# Editing a minibinder against a cyanobacterial PilT domain

The starting design was a 68-residue minibinder with three helices and a short strand, modelled against a PilT domain-containing protein from Cyanophyceae.

Target: MSLLKILSGFEGLAQMLTDYAERVTLVINLLIYVEISIGFHQVEELEAALPADFFRCGLLPYETAFLAGQRFLQYRRRAGVSLSPLSDFYLGAHAVIAEMPLLTRDVNRYRAYFPTVHLLTP

Starting design: RKKKFKDLLADALGNPKAAKAIDLVLKLGAFVELKDEDDDSDDAKKEFIKLLIEFIEEILKALEEEEQ

Modelled complex:
């Protein structure tokens, strides 16, 4: 793929994304923020990488805790060795409690233990 | 000063940390919220997500090719 072809396709895609972004905000919770922060030295650097016009930090409701713990326990008992961290189960539980669509590329992470969540995938 | 999403797209080409951060959000998960209360179309959300994933993948692919 030539650089010229990538740049021309990139311009069209970027314009379409810009048009949609005026209608949509991505909301991340504290747990996702923690995971992202590892790659940055300062908060200002992180905030520049996730512009406030499109990204918003949302509160993690206290109500998620019991559901997250129960689903994690079911997973631990079934899998034996924990390959998924408890934080994944917090995110799935958050989606259940908030009744909000959850955008993820890793659908299998949530489908087995949070079947009622509306997953938005490619 | 408020940074526009268009500026983010332009920066992602030359800022691997920004591209990787957005890629991580898309992998781990994020909630999708419409800015207008009347616009509740799941089709619009799905199309946006598809385009965002394609955009990030193309950026990461281009960055990988430049490292050769």
């Amino acid at each position: 793929m030539s650089l010229l072809k990538i740049l021309s396709g990139f311009e069209g895609l970027a314009q379409m994304l810009t048009d949609y972004a005026e209608r949509v905000t991505l909301v991340i919770n504290l747990l996702i923020y923690v995971e992202i922060s590892i790659g940055f030295h300062q908060v200002e650097e992180l905030e520049a990488a996730l512009p406030a016009d499109f990204f918003r930090c949302g509160l993690l409701p206290y109500e998620t805790a019991f559901l997250a713990g129960q689903r994690f326990l079911q997973y631990r008992r079934r899998a034996g060795v924990s390959l998924s961290p408890l934080s994944d189960f917090y995110l799935g539980a958050h989606a259940v409690i908030a009744e909000m669509p959850l955008l993820t590329r890793d659908v299998n992470r949530y489908r087995a233990y949070f079947p009622t969540v509306h997953l938005l995938t490619p | 000063r408020k940074k526009k999403f268009k500026d983010l797209l332009a920066d992602a080409l030359g800022n691997p940390k920004a591209a990787k951060a957005i890629d991580l959000v898309l992998k781990l998960g994020a909630f999708v919220e419409l800015k207008d209360e009347d616009d509740d179309s799941d089709d619009a959300k799905k199309e946006f997500i598809k385009l965002l994933i394609e955009f990030i993948e193309e950026i990461l692919k281009a960055l990988e090719e430049e490292e050769q």

The binder's strand paired with the target strand around Thr25 and Val27. Its first and third helices covered a hydrophobic surface including target Phe10, Leu17, Tyr20 and Phe54, while its second lay against target Ile36 and Phe40. All structures and binding effects described here were computed, and none was measured.

## Round 1: F31M+K45A

The pair F31M+K45A outperformed the starting design in predicted binding and became the working design. On the binder's strand, Met31 kept the backbone hydrogen bond to target Val27 and still packed against His94, Ala95 and Met100, although it lost phenylalanine's contacts with Leu91 and Leu102. In the third helix, Ala45 only grazed target Leu120, where lysine had packed. A flexible methionine may have fitted better, or removing a charge beside a hydrophobic patch may have helped, but neither edit was tested alone.

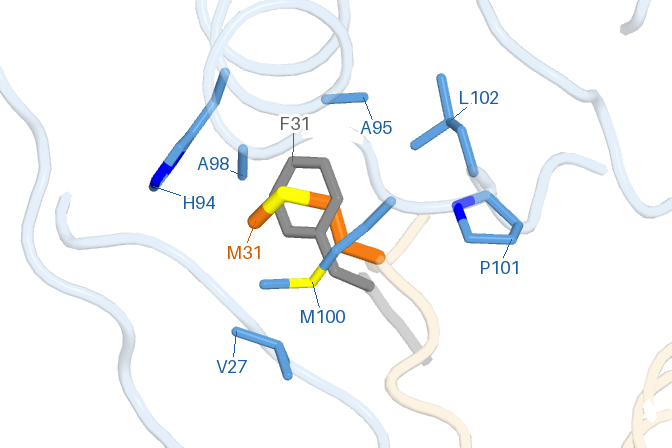
F31M near target Val27, His94, Ala95 and Met100, with the old side chain gray, the new one orange and target residues blue. In every panel, a dashed line is a polar contact in that particular model; a bond that most other predictions lack is treated as absent in the text.

## Round 2: L28F+E33D+E47K+F48L

For L28F+E33D+E47K+F48L, predicted binding worsened. Binder Phe28, Asp33 and Leu48 kept their predecessors' partners, while Lys47 largely let go of target Tyr20. That loss, or the smaller leucine filling less of the hydrophobic surface, could have been responsible.

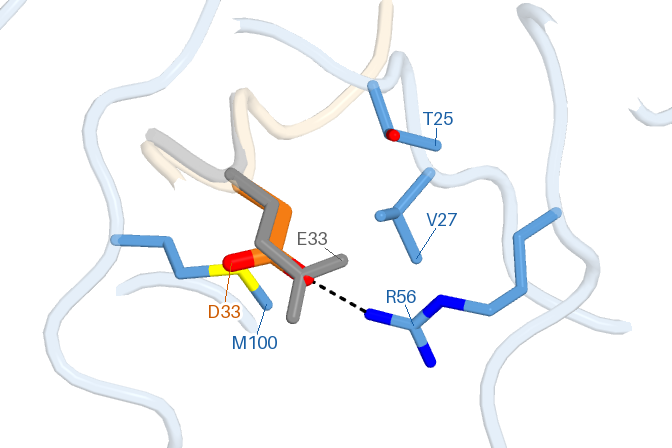
E33D with target Thr25, Val27, Arg56 and Met100.

## Round 3: A30V

The binder bearing A30V was predicted to hold the target about as well as the working design, so alanine stayed. Just before the binder's strand, valine preserved the backbone bond to target Leu103 and added packing on Leu26, Val27 and Leu103. There was apparently room for it, but no clear reward.

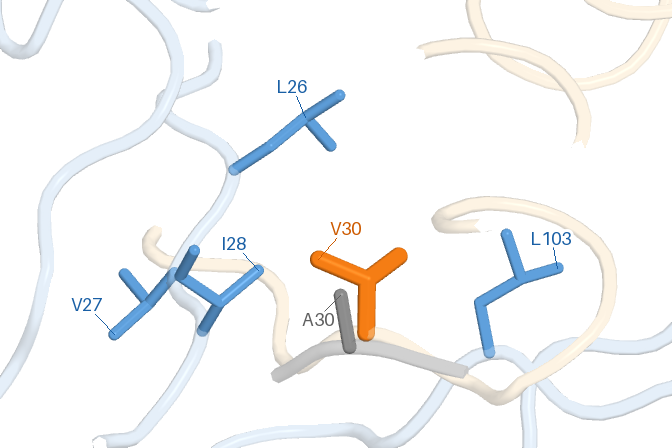
A30V with target Leu26, Val27, Ile28 and Leu103.

## Round 4: K27W+A30Y

When K27W+A30Y was introduced, binding was expected to weaken. Binder Trp27 packed on target Arg105, which lysine had hardly reached, and Tyr30 added contacts with target Leu26 and Leu103. Nearby, binder Val32 shifted from target Leu120 to Leu103, suggesting that the added bulk disturbed the strand's seating.

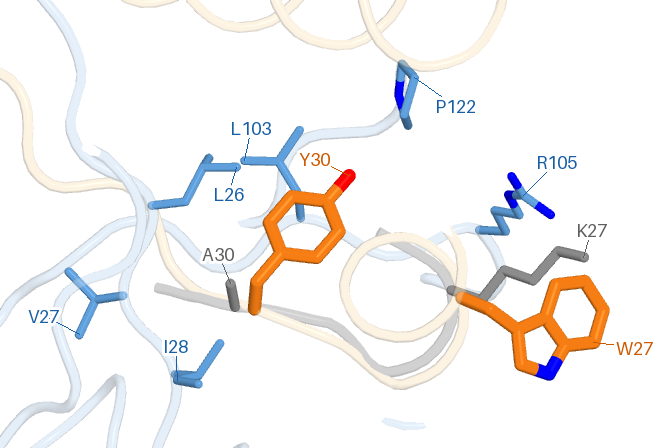
K27W and A30Y with target Leu26, Leu103 and Arg105.

## Round 5: L8Y

Next came L8Y, which improved predicted affinity and was kept. Leucine in the binder's first helix had touched target Pro51 and Phe55. Tyrosine retained both, reached Ala49 and Phe54, and hydrogen-bonded to the Ala49 backbone. A ring with a polar tip plausibly suited this mix of hydrophobic side chains and accessible backbone.

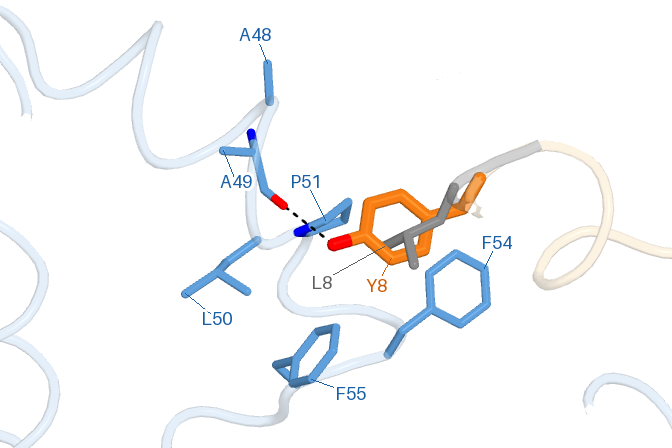
L8Y with target Ala49, Pro51, Phe54 and Phe55.

## Round 6: F5M

In the model, binding after F5M moved downward relative to the working design. Binder Met5 touched the same target residues as phenylalanine: Leu17, Thr18, Ala21 and Phe54. However, neighbouring binder Tyr8 lost target Phe54 and Phe55, so in this setting the ring may have supported that aromatic cluster.

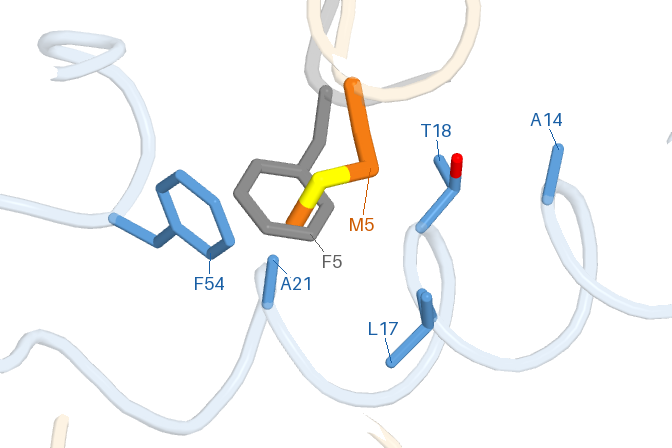
F5M with target Leu17, Thr18, Ala21 and Phe54.

## Round 7: L24K

L24K roughly matched the working design in predicted binding and was not kept. In the binder's second helix, lysine preserved leucine's packing on target Ile36 and added contact with Glu35, including a hydrogen bond to its backbone. Its long aliphatic stem probably stood in for leucine.

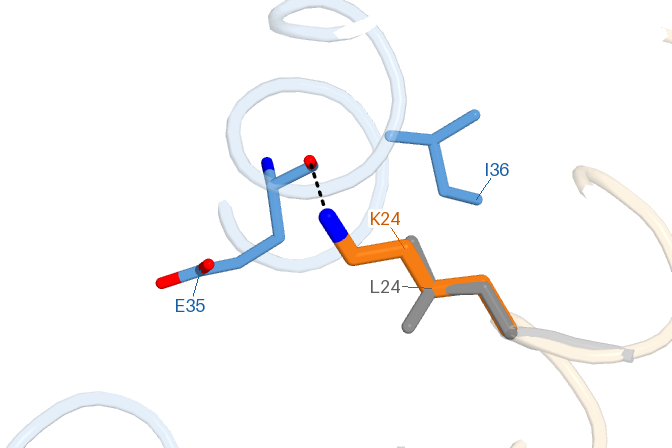
L24K with target Glu35 and Ile36.

## Round 8: K2H

With K2H, predicted binding held, and lysine stayed. Neither side chain made a lasting target contact from the binder's N-terminal loop, which fitted the lack of effect.

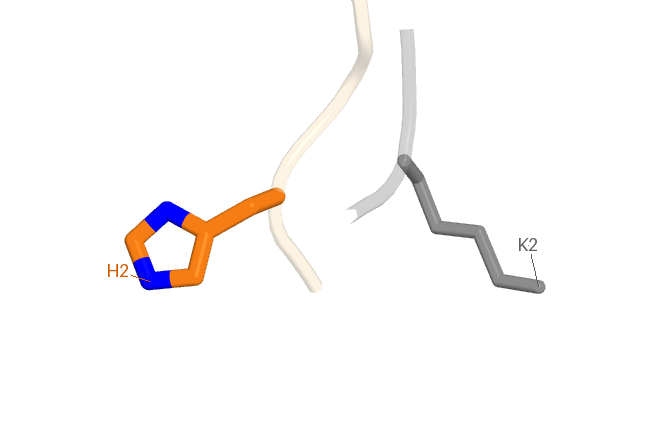
K2H, with the old binder overlaid on the new pose and no target residue near enough to draw.

## Round 9: A18I+E47N

The binder carrying A18I+E47N was predicted to stick about as well as the working design, which remained unchanged. Binder Ile18 touched target Ala49 just as alanine had. Asn47 kept the packing on target Tyr20 and added a hydrogen bond to it, without a net gain.

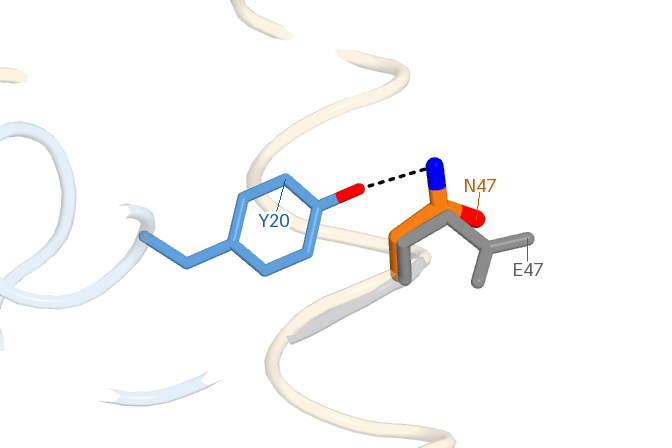
E47N with target Tyr20.

## Round 10: K3I+K6R+L13K+A30M

Introducing K3I+K6R+L13K+A30M was expected to weaken binding. Binder Ile3 gained target Phe54, and Met30 gained Leu26 and Leu103. Arg6 kept the salt bridge to target Glu11 but lost Ala14, while Lys13 lost target Leu7 and put a charge beside Phe10. That charge was a plausible cost, though it was not isolated.

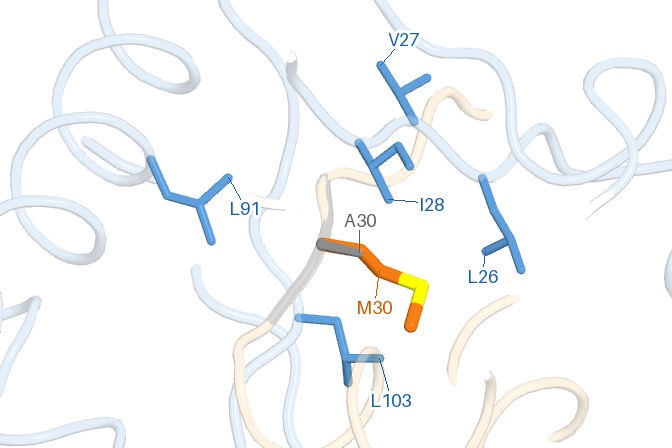
A30M with target Leu26, Val27 and Leu103.

## Round 11: L24H+D36R+A45G+E66D

Then came L24H+D36R+A45G+E66D, and predicted affinity worsened. Binder His24 still touched target Ile36, and position 66 had little contact to lose. Arg36 gave up aspartate's salt bridge to target Arg23, and Gly45 loosened the packing on target Val24. The charge reversal and the helix-weakening glycine were both reasonable suspects.

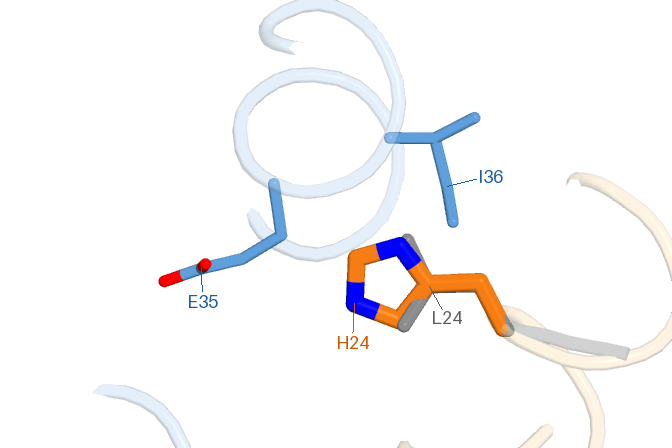
L24H with target Glu35 and Ile36.

## Round 12: E57T

Modelled binding after E57T moved neither clearly up nor down, and glutamate stayed. In the binder's third helix it had only brushed target Arg105, and threonine found no steady partner, so little seemed to be at stake.

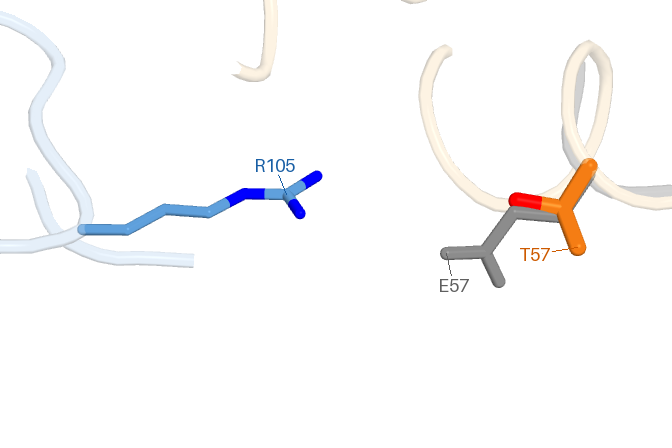
E57T with target Arg105.

## Round 13: L9N+K17A+A21M+K35R

The set L9N+K17A+A21M+K35R underperformed the working design in predicted binding. Binder Asn9 abandoned leucine's packing on target Phe10, Ala14 and Leu17, and Ala17 lost the salt bridge to target Glu45. Met21 newly reached target Ile36 and Ala49, and Arg35 added a hydrogen bond to the backbone of target Ala21. The losses presumably outweighed these additions.

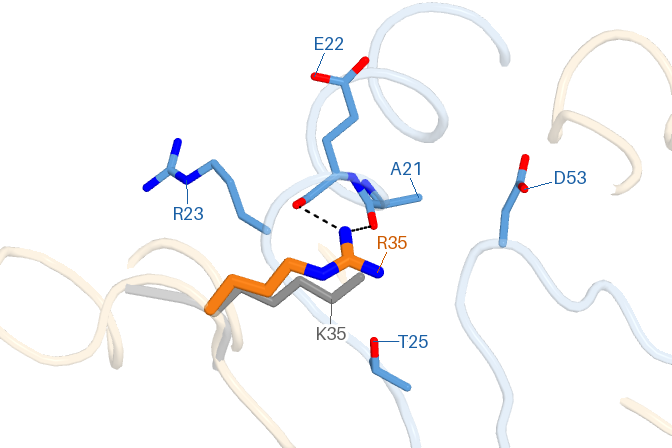
K35R with target Ala21, Arg23 and Thr25.

## Round 14: A45G+F55K

For A45G+F55K, predicted binding worsened sharply. Phe55 in the binder's third helix had covered target Phe10, Leu13 and Leu17, whereas lysine touched only Leu13 and Met16. Gly45 again lost its packing on target Val24. Swapping a ring for a charge on such a greasy surface was the likelier cause, although glycine may have contributed.

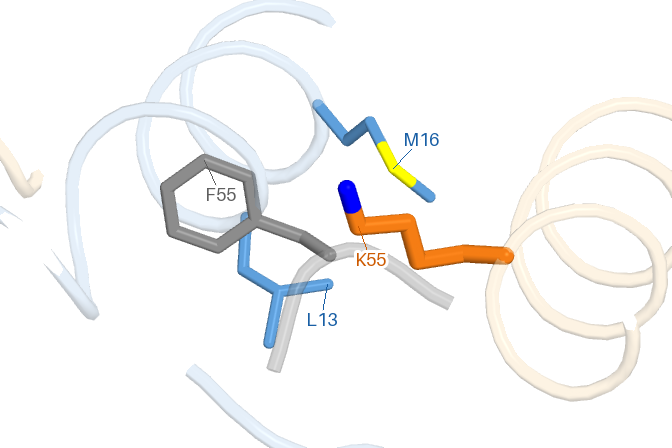
F55K with target Leu13 and Met16, the old binder overlaid on the new pose.

## Round 15: V32F

The binder bearing V32F was predicted to grip less well than the working design. Phenylalanine kept the strand's backbone bond to target Pro101 and its contact with Leu120, adding packing on Val24 and Pro101. Binder Ile49 lost target Leu120, though, so the ring may have crowded a site that suited compact, strand-favoring valine.

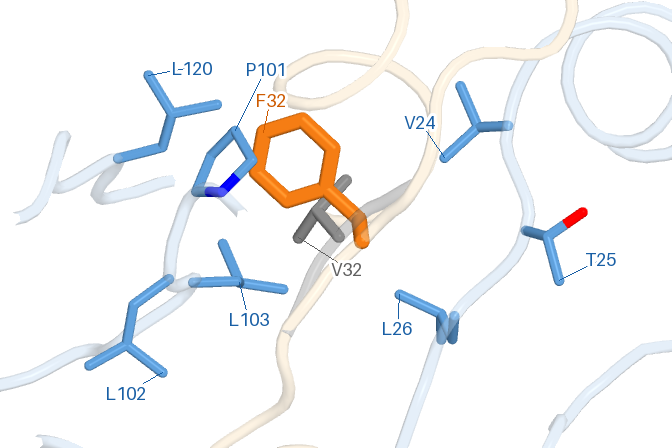
V32F with target Val24, Pro101 and Leu120.

## Round 16: F5M+A18I+E47N+I59A

Once F5M+A18I+E47N+I59A was introduced, binding was expected to improve, and all four edits were carried forward. Binder Met5 kept target Leu17, Thr18 and Phe54 but lost Ala21. Ile18 stayed on target Ala49, Asn47 hydrogen-bonded to Tyr20, and position 59 only skimmed Ile6 before and after. Binder Lys3 also settled against target Asp53 and Phe54.

F5M alone had been unfavorable and A18I+E47N neutral. The gain could therefore have come from I59A or from the edits acting together, and the contacts did not settle which.

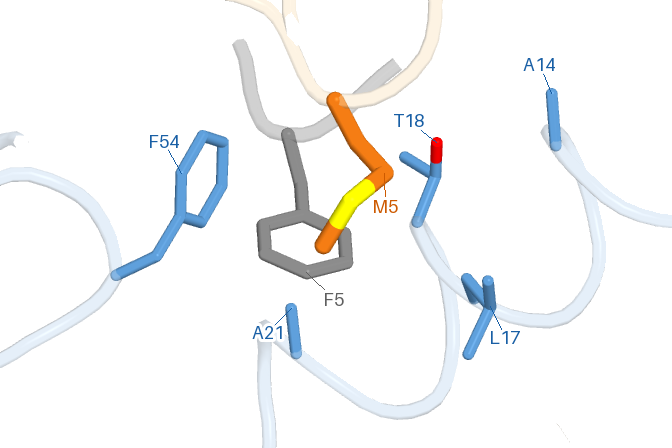
F5M with target Ala14, Leu17, Thr18 and Phe54.

## Round 17: Y8D+K35E+D42W+N47M

Next was Y8D+K35E+D42W+N47M, and predicted affinity fell. Binder Asp8 kept only Pro51 among tyrosine's target partners and sat near the like charge of target Asp53. Glu35 lost hydrogen bonds to target Ala21 and Thr25, Trp42 traded one to His118 for wider packing, and Met47 lost the one to Tyr20. Losing tyrosine probably mattered, given round 5, but every edit removed something.

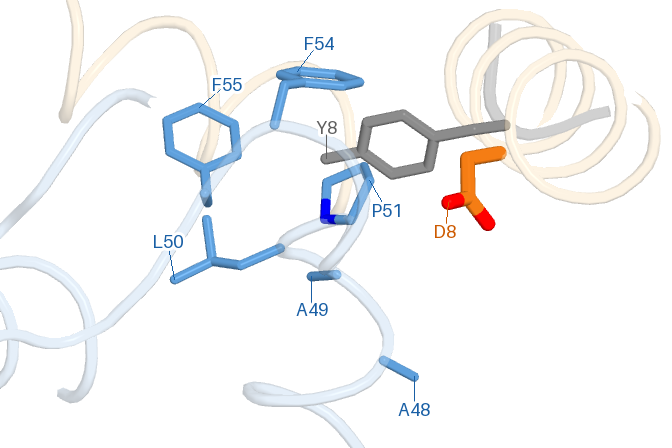
Y8D with target Ala49, Pro51, Phe54 and Phe55.

## Round 18: K2H+K4S

According to the model, binding after K2H+K4S stayed level, and neither edit was kept. Binder His2 gained a hydrogen bond to target Asp53, while Ser4 remained as marginal to Phe54 as lysine had been. Binder Lys3 lost its packing on both target residues, perhaps cancelling the gain.

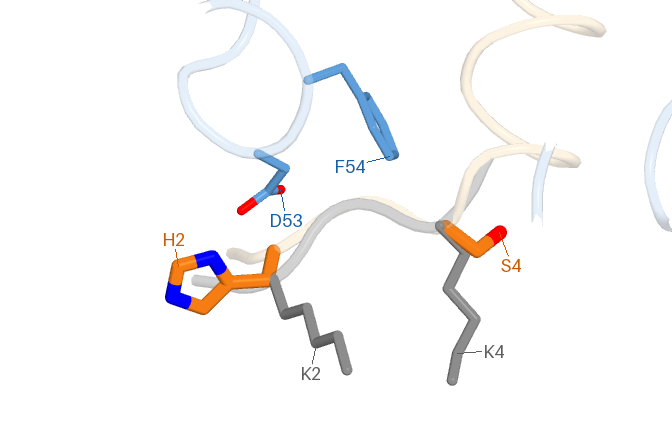
K2H and K4S with target Asp53 and Phe54.

## Round 19: R1N+E33D

R1N+E33D about equalled the working design in predicted binding and was not adopted. Binder position 1 stayed on the fringe of target Asp53. Asp33 preserved the backbone bond to target Thr25 and the salt bridge to Arg56, suggesting that either acid could serve.

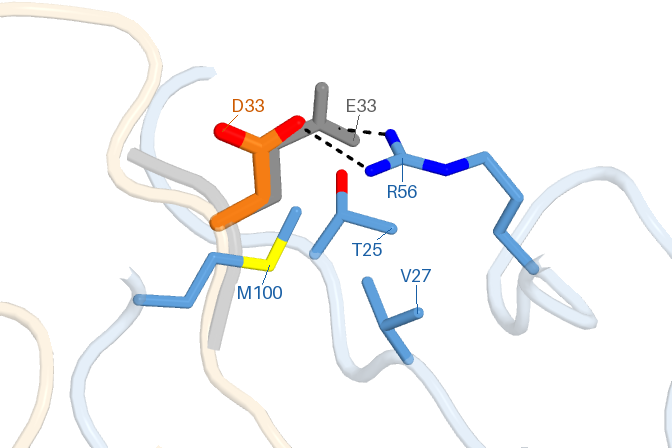
E33D with target Thr25, Arg56 and Met100.

## What this target wants from a binder

The best design came from round 16 and carried F5M+L8Y+A18I+F31M+K45A+E47N+I59A. Its predicted binding was far better than the start's, with a confidently modelled interface.

Final design: RKKKMKDYLADALGNPKIAKAIDLVLKLGAMVELKDEDDDSDDAAKNFIKLLIEFIEEALKALEEEEQ

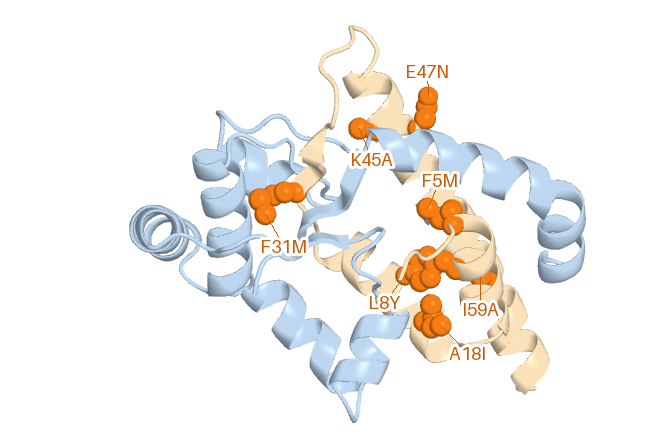
The final complex, with the target pale blue, the binder pale orange and side chains that differ from the start as orange spheres.

The predictions favored a paired strand flanked by hydrophobic helices. Binder positions 30 to 33 supplied backbone bonds, with alanine or valine at 30, methionine at 31 (tested only alongside Ala45), compact valine at 32 and an acid at 33 facing target Arg56.

Binder Leu9, Leu13, Phe48 and Phe55 covered the target helix around Phe10, Leu17 and Tyr20, and sets that made them smaller or polar fared worse. The clearest single gain was tyrosine at binder position 8, which combined packing with a hydrogen bond to the target backbone. Position 5 carried a hydrophobic residue whose best identity depended on the other edits.

Around the edges, the favored design paired binder Lys6 and Lys17 with target Glu11 and Glu45, and an aspartate-rich loop with target Arg23. Binder positions 1, 2, 4 and 57 tolerated the changes tried, and 24 accepted lysine.

The predictions argued against a ring at binder position 32 and, less directly, against added bulk at 27 and 30 together, glycine at 45, charges on the hydrophobic face and like charges near target Arg23 or Asp53. Extra contacts alone were often not enough to improve predicted binding.